Scientist: Our target is an alpha/beta fold hydrolase from Bacillota; the sequence may be one domain of it. The binder is a 76-residue minibinder.
Target sequence: MGVSQGGMIAQHLAIDYPDMVEKLVLAVSILKPNDVFYNTISRWVELAKTTDYKNLIIDTCESTYTTKRLKLYRLIYPILSKVGKPKDFDRFLIQTKSCVTHNTYNELQEIKCPTLIAGGENDKIVGKEASEEMAKKISGSKLIIYKEFGHGAYEESKSFNQQVIGFLK
Starting binder, our first reference: MSSEERFLEAARDIAERFGIPPEDVRPLDPSELEELSRLLSEDGGPYSFAFMVDGFVLLLRFDPERRRPTIMVFRR

A model of the two together, with the target as the first chain:
Amino acid sequence: MGVSQGGMIAQHLAIDYPDMVEKLVLAVSILKPNDVFYNTISRWVELAKTTDYKNLIIDTCESTYTTKRLKLYRLIYPILSKVGKPKDFDRFLIQTKSCVTHNTYNELQEIKCPTLIAGGENDKIVGKEASEEMAKKISGSKLIIYKEFGHGAYEESKSFNQQVIGFLK
Amino acid sequence: MSSEERFLEAARDIAERFGIPPEDVRPLDPSELEELSRLLSEDGGPYSFAFMVDGFVLLLRFDPERRRPTIMVFRR
Repeated sequence: MGVSQGGMIAQHLAIDYPDMVEKLVLAVSILKPNDVFYNTISRWVELAKTTDYKNLIIDTCESTYTTKRLKLYRLIYPILSKVGKPKDFDRFLIQTKSCVTHNTYNELQEIKCPTLIAGGENDKIVGKEASEEMAKKISGSKLIIYKEFGHGAYEESKSFNQQVIGFLK
Repeated sequence: MSSEERFLEAARDIAERFGIPPEDVRPLDPSELEELSRLLSEDGGPYSFAFMVDGFVLLLRFDPERRRPTIMVFRR
């Protein structure tokens, strides 16, 4: 959630303060809520309201990572009932609810700086369509869709850091 | 006011719209920036300024020659 939210903040910075932003990278972000995002957020809010922290953590992991990464994380799922409420849970909920009001649809085309947009093909949080939508709105932007990766592509893809660094050079 | 200070104020203003308090939007100290630069440039790539925003890194690439920010967003 934090990376997509950071992308939302970055969108507003580039729109509102264009002279301060030389280049922009939007990783696994979204310009406005879509059905994928709303459904995922609604599911997490419901789990939080029922204090089902085990399934909230599980749903977050299963929505974010590849099957390969999940093979490791699934080993700890049985002990999650002993962990209880996650450390930053209250802040997570506030930020999640704030993200559903994010909408730059009418302003995103104002971004004129070089922009790289990165998304995961299997992204279950914002959907790959979120990245594709932003690429259509930002003239001259470069779009990378990481095949076989989801919302965690920025963390799991070995090429992500090099491609971002290469773009920023 | 410096370009970095103006950018930090702008980032804090926008972050408040997302429920992020201003004290959670801060420049990285030199050791944090050095560590992040190593992670981004395992093969000797460019330097960056970064701002911590509520548990993620809002990466500002700082061109050492021009002292201009470029925004990237990373989680740890």
Every structure and outcome we discuss is computed by a structure prediction model, and none has been tested by experiment. The first variant combines p.Ala11Gly in helix 1, p.Asp24Gln and p.Asp54Gln in loops, and p.Ile71Phe in strand 3. How does it fare?

Colleague: It is predicted to bind worse, so the reference stays. The model gives no reliable pose for the variant, so only the old contacts can be read. In the reference, binder Asp24 and Asp54 both form salt bridges with target Arg91, while Ala11 and Ile71 touch target Leu13. Glutamine is uncharged, so losing both salt bridges probably contributes, though four swaps came together.

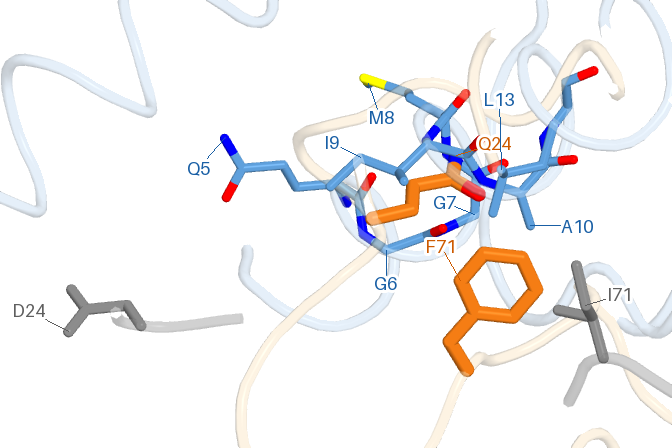
Binder p.Ile71Phe and p.Asp24Gln, with the variant laid onto the earlier design's pose: old side chains gray, new ones orange, and target residues, including Gln5, Met8, Ile9 and Leu13, blue. In every panel, a dashed line is a polar contact in that particular model; some don't hold up in repeat predictions, and the text doesn't count them.

Scientist: Next, p.Ala10Pro in helix 1 with p.Asp43Tyr in a loop. What happens?

Colleague: This pair is expected to reduce affinity, and the reference is unchanged. Again there is no dependable pose. Ala10 lies against target Tyr17 in the reference, whereas Asp43 has no steady contact. Proline tends to disrupt helices, which may be the trouble at position 10, but the pair doesn't separate the two effects.

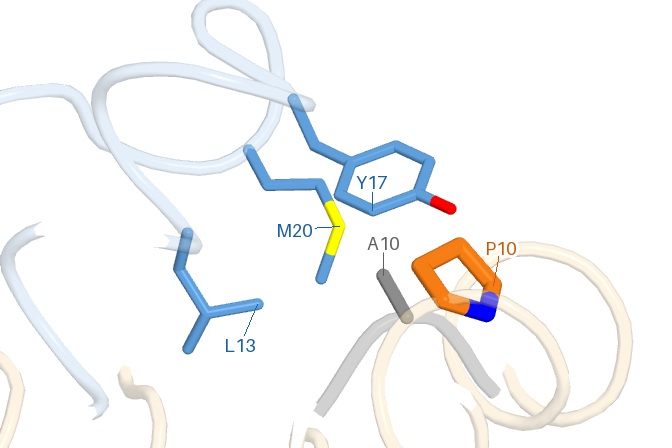
Binder p.Ala10Pro near target Leu13, Tyr17 and Met20.

Scientist: Now p.Ile14Val in helix 1, plus three swaps in strand 3: p.Pro69Val, p.Thr70Ser and p.Val73Pro.

Colleague: The variant is predicted to bind better, and all four swaps enter the reference. Val14 keeps target Ile9, His12 and Leu13 but gives up Tyr17. Ser70 still reaches Lys23 but not Leu168, and Pro73 stays on Gly6. Val69 now has backbone hydrogen bonds with both Met20 and Glu22, where Pro69 had only the one with Glu22. Valine has a backbone NH that proline lacks, so this swap may help the strand pair with the target; the shared gain can't be assigned to it alone.

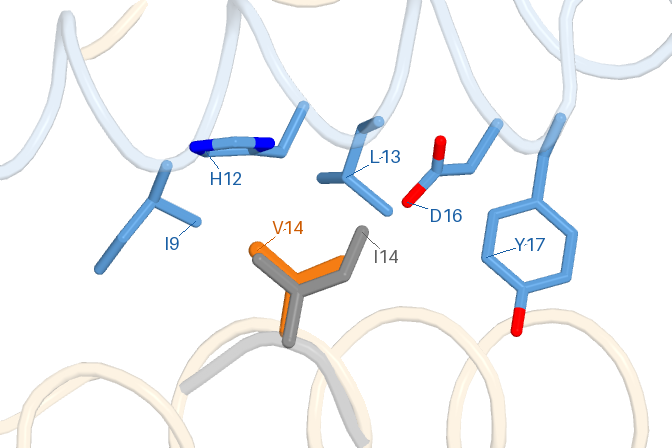
Binder p.Ile14Val near target Ile9, His12, Leu13, Asp16 and Tyr17.

Scientist: Staying in helix 1, what do p.Arg17Asn and p.Phe18Tyr do together?

Colleague: They are predicted to be neutral, so neither is carried forward. Asn17 loses the salt bridge that Arg17 makes with target Asp16. Tyr18 keeps Phe18's contacts with Gln5, Met8, Ile9 and His12, and adds hydrogen bonds to His12 and His102. Those polar gains may offset the lost charge pair, but the two effects aren't separated.

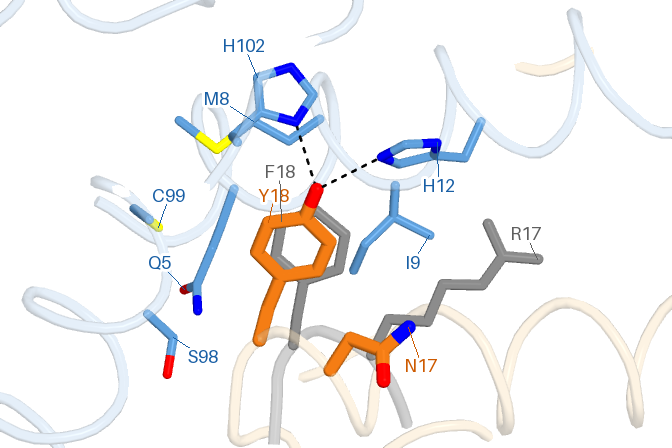
Binder p.Phe18Tyr and p.Arg17Asn near target Gln5, Met8, Ile9, His12, Ser98, Cys99 and His102.

Scientist: Then two loop swaps, p.Pro46Leu and p.Asp54Pro.

Colleague: Together they are expected to enhance affinity, and both join the reference. Leu46 reaches target Ile165, where Pro46 had no steady contact. Pro54 gives up the salt bridge with Arg91 but still rests against that residue, and its backbone hydrogen-bonds to Gln95. The new greasy contact at Leu46 plausibly helps; the contacts alone don't explain why losing the charge at 54 is tolerated.

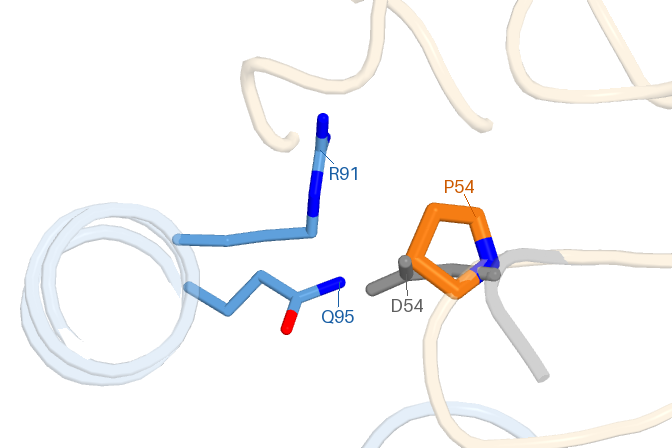
Binder p.Asp54Pro near target Arg91 and Gln95.

Scientist: What about p.Asp13Glu in helix 1 with p.Phe56Tyr in strand 2?

Colleague: This variant is predicted to bind much worse, so the reference stands. Glu13 keeps the hydrogen bond to target Tyr17. Phe56, however, sits against Gly2, Gln5, Gly6 and Ile9, and Tyr56 has no steady contact there. The whole pose shifts, and Pro54 loses Arg91 as well. The added hydroxyl may suit this largely nonpolar spot poorly, though the swaps were made as a pair.

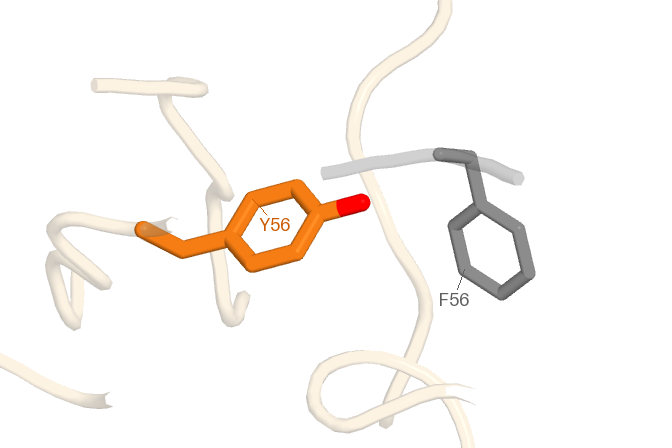
Binder p.Phe56Tyr, with the old binder laid onto the new pose; no target residue is close enough to be drawn.

Scientist: And p.Phe56Tyr again, this time with p.Leu46Tyr?

Colleague: It is predicted to be deleterious, and nothing is carried forward. The pose shifts once more and Tyr56 is again without a steady contact. Tyr46 trades Leu46's hold on target Ile165 for faint touches on Tyr154 and Asn161. Two different partners with the same loss at 56 point toward that position, but neither variant tests it alone.

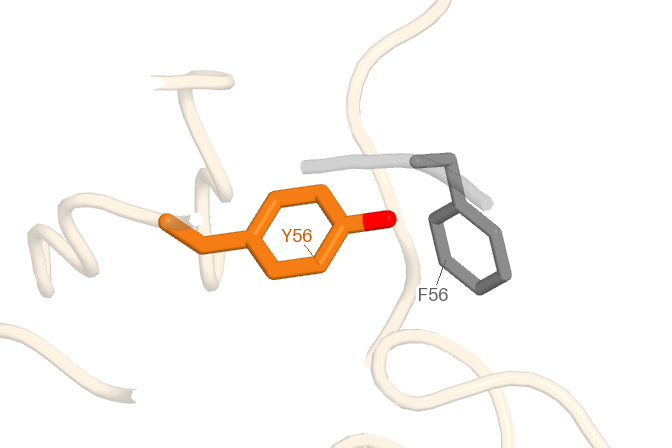
Binder p.Phe56Tyr beside p.Leu46Tyr, with the old binder laid onto the new pose; no target residue is close enough to be drawn.

Scientist: Next is a group of four: p.Arg17Tyr in helix 1, p.Leu58Tyr in strand 2, p.Arg66Gln in a loop and p.Arg68Met in strand 3.

Colleague: The group is expected to reduce affinity strongly, and the reference holds. The variant has no trustworthy pose. In the reference, Arg17 pairs with target Asp16, and Arg68 hydrogen-bonds to the backbone of Asp19 and lies along Asp19 to Glu22. Removing three positive charges beside an acidic stretch of the target probably hurts, but the share of each swap is unknown.

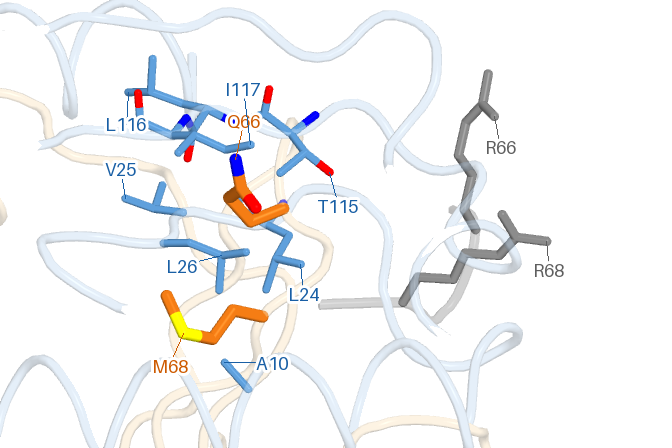
Binder p.Arg68Met and p.Arg66Gln, with the variant laid onto the earlier design's pose, near target residues including Ala10, Leu24, Val25, Leu26 and Leu116.

Scientist: Another four: p.Tyr47Phe in a loop, p.Met52Arg in strand 1, and p.Arg67Gly and p.Met72Val in strand 3.

Colleague: This variant is predicted to bind much better, and all four swaps enter the reference. Phe47 reaches target Leu168, which Tyr47 does not, and Val72 adds Leu168 to its contacts with Val25 and Val164. More nonpolar contact around Leu168 is a reasonable partial explanation. Arg52 and Gly67 have no steady contact, so the interface doesn't show what they contribute.

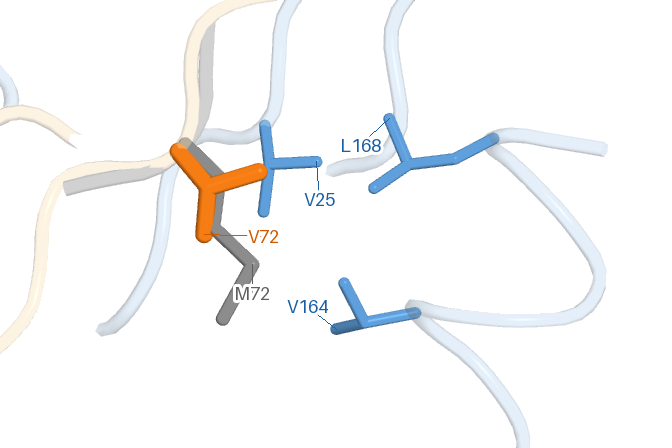
Binder p.Met72Val near target Val25, Val164 and Leu168.

Scientist: Now p.Ala10Val and p.Phe18Tyr in helix 1, with p.Asp24Tyr and p.Leu46Tyr in loops.

Colleague: It is predicted to bind much worse, so the reference is unchanged. Val10 still meets target Tyr17, and Tyr18 again gains hydrogen bonds to His12 and His102. But Tyr24 loses the salt bridge with Arg91, and Tyr46 drops Leu46's contacts with Leu168 and Lys169. Those two losses may outweigh the gains at 18, although four swaps together can't settle it.

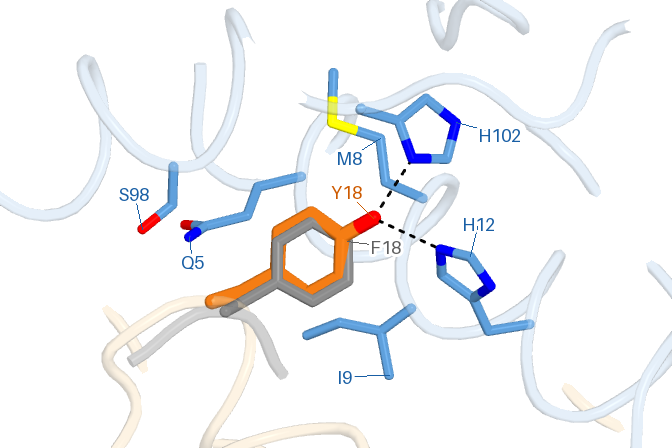
Binder p.Phe18Tyr near target Gln5, Met8, Ile9, His12, Ser98 and His102.

Scientist: Back in strand 2, what do p.Phe56Leu and p.Asp63Thr do?

Colleague: They are predicted to be strongly deleterious, and neither is kept. Leu56 holds only target Gly6, losing Gly2, Gln5 and Ile9. Thr63 replaces an aspartate that sits near the like-charged Glu22, and it hydrogen-bonds to that residue. The smaller side chain at 56 is therefore the likelier problem, but that remains an inference from a pair.

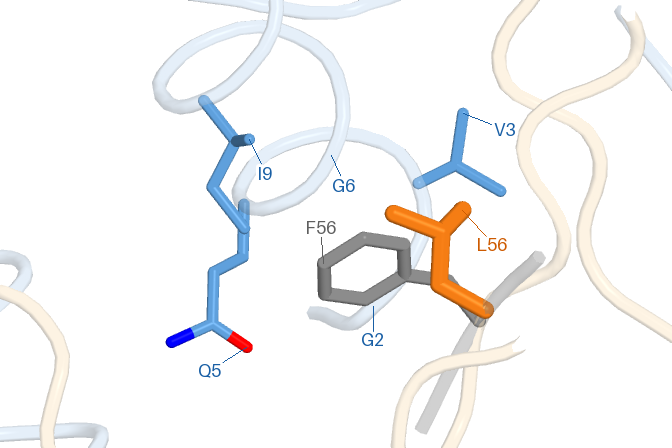
Binder p.Phe56Leu near target Gly2, Val3, Gln5, Gly6 and Ile9.

Scientist: How about p.Phe7Met in helix 1 with p.Leu60Phe in strand 2?

Colleague: The pair is predicted to be beneficial, and both swaps join the reference. Met7 touches target Leu13 as well as Met20, where Phe7 has only Met20. Phe60, like Leu60, has no steady target contact. Elsewhere, binder Arg68 now forms a salt bridge with Glu22. The extra nonpolar contact at 7 may help, but Phe60's part is unclear.

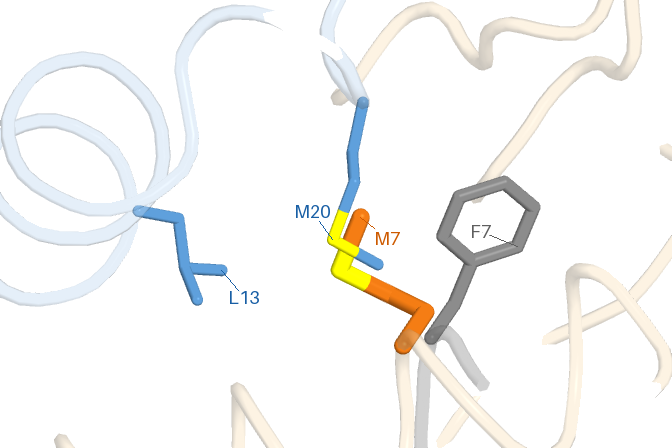
Binder p.Phe7Met near target Leu13 and Met20.

Scientist: Two strand 3 swaps follow: p.Arg68Tyr and p.Phe74Ile.

Colleague: They are expected to reduce affinity greatly, and the reference stays. Arg68 runs along target Asp19, Met20, Val21 and Glu22 and pairs with Glu22's charge; Tyr68 makes only faint contact there. Ile74 loses a marginal touch on Val3. Tyrosine can't supply the positive charge, which probably matters more than the change at 74.

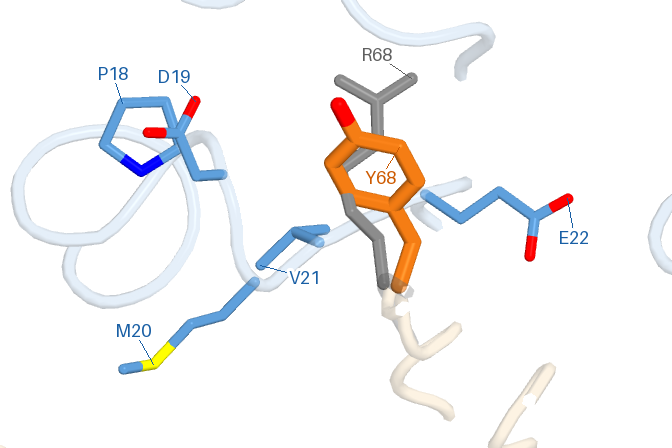
Binder p.Arg68Tyr near target Pro18, Asp19, Met20, Val21 and Glu22.

Scientist: And two loop swaps, p.Ser41Ile and p.Arg66Lys?

Colleague: Predicted to be neutral, so the reference keeps Ser41 and Arg66. Ile41 spreads from target Ile165 onto Asn161 and Val164, yet no overall gain follows. Lys66 preserves the salt bridge with Glu22, as expected for a swap that keeps the positive charge.

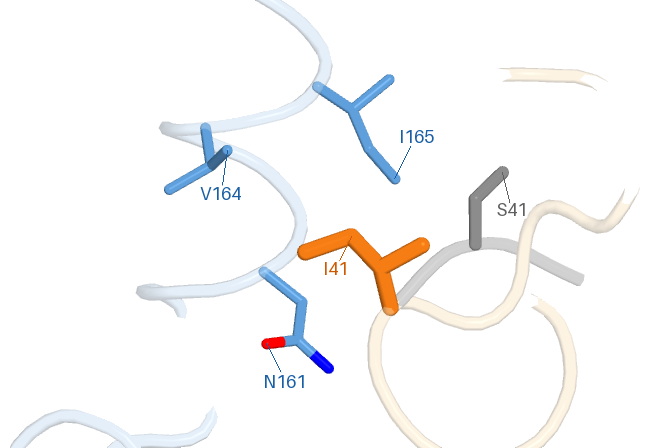
Binder p.Ser41Ile near target Asn161, Val164 and Ile165.

Scientist: Next, p.Val14Ile in helix 1 with p.Arg68Val, p.Val69Ser and p.Ser70Thr in strand 3.

Colleague: This variant is predicted to bind much worse, and none of it is carried forward. Ile14 regains target Tyr17, Thr70 regains Leu168, and Ser69 keeps both backbone hydrogen bonds. Val68, however, loses the salt bridge with Glu22, and neighboring Val72 loses Val164 and Leu168. The missing charge at 68 is a plausible cause, within a group of four.

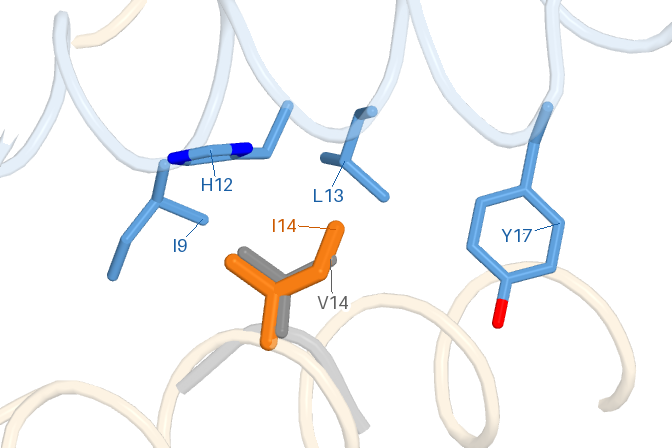
Binder p.Val14Ile, in the variant with p.Arg68Val, near target Ile9, His12, Leu13 and Tyr17.

Scientist: What do p.Phe47Tyr in its loop and p.Phe74Trp in strand 3 do?

Colleague: Together they are expected to reduce affinity strongly, so the reference stands. Tyr47 loses target Leu168. Trp74 gains Phe160 and Asn161, but that larger surface doesn't rescue the variant. Tyrosine's polar hydroxyl may suit the Leu168 region less well than phenylalanine; the pair leaves the cause open.

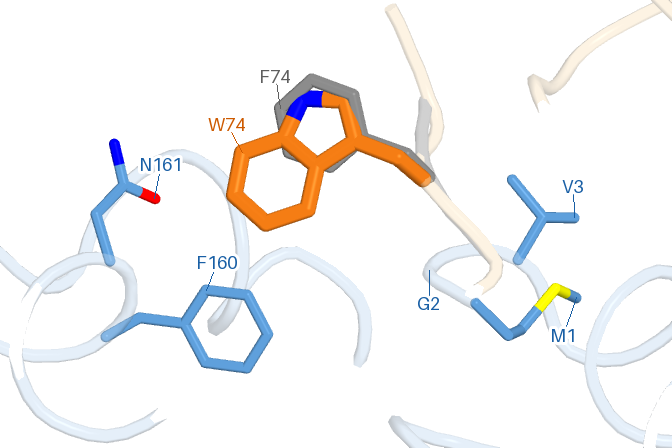
Binder p.Phe74Trp near target Met1, Gly2, Val3, Phe160 and Asn161.

Scientist: Finally, p.Val14Ile again, with p.Pro54Asp in a loop and p.Val69Pro and p.Pro73Val in strand 3.

Colleague: It is predicted to be strongly deleterious, and the reference is unchanged. Ile14 again gains target Tyr17. Asp54 loses Arg91 and Gln95 and lies near Asp88, Pro69 loses the backbone bond with Met20, and Val73 swaps Gly7 for Val3. Repulsion between the two aspartates may contribute, but the four effects are not separated.

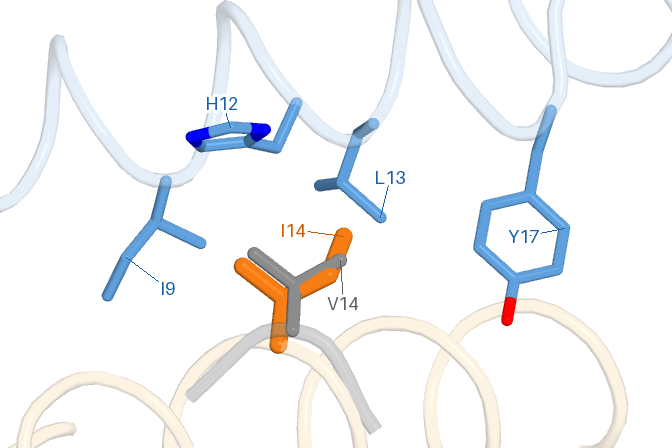
Binder p.Val14Ile, in the variant with p.Pro54Asp, near target Ile9, His12, Leu13 and Tyr17.

Scientist: So which design ends up as the overall best?

Colleague: The reference that includes p.Phe7Met and p.Leu60Phe. It is predicted to bind much better than the starting design.
Final binder: MSSEERMLEAARDVAERFGIPPEDVRPLDPSELEELSRLLSEDGGLFSFAFRVPGFVLLFRFDPERGRVSIVPFRR

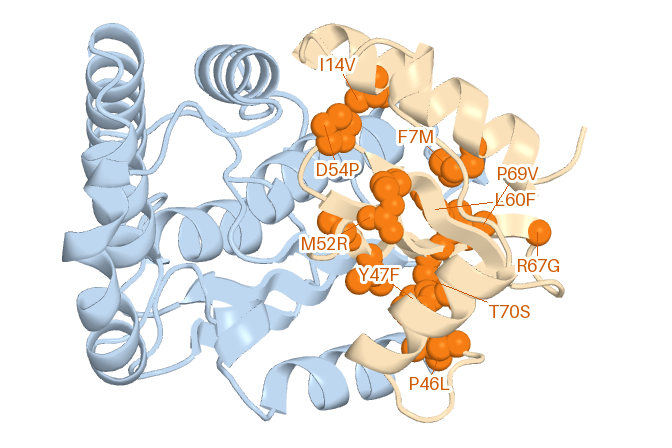
The whole final complex, with the target pale blue, the binder pale orange, and side chains that differ from the start shown as orange spheres.

Scientist: What does this target want from a binder?

Colleague: The predictions favor three areas of contact. On helix 1, modest nonpolar side chains at 7 and 14 meet target Leu13 and its neighbors, and Phe18 fills the space around Met8, Ile9 and His12. Position 10 is best left as alanine: proline and valine both appear in losing groups.

In strand 3, residues 69 and 71 pair by backbone with target residues 20 to 25, and Arg68 answers Glu22. Methionine, tyrosine and valine at 68 all come with worse predictions, though never alone. Lysine seems an acceptable stand-in for arginine at 66.

Phe56 looks demanding: tyrosine, tried twice, and leucine both lose contacts around Gly2, Gly6 and Ile9, always alongside another swap. Near Leu168, the predictions favor Leu46 and Phe47, with tyrosine at either position found only in losing variants. Asp24 is worth keeping for target Arg91, while proline suits 54 better than aspartate in the combinations tried.

What to avoid, then, is stripping positive charge facing Glu22, adding polarity at the nonpolar contacts, or counting new contacts as proof of a gain. Tyr18 adds hydrogen bonds and Trp74 adds surface, yet neither appears in an improved variant.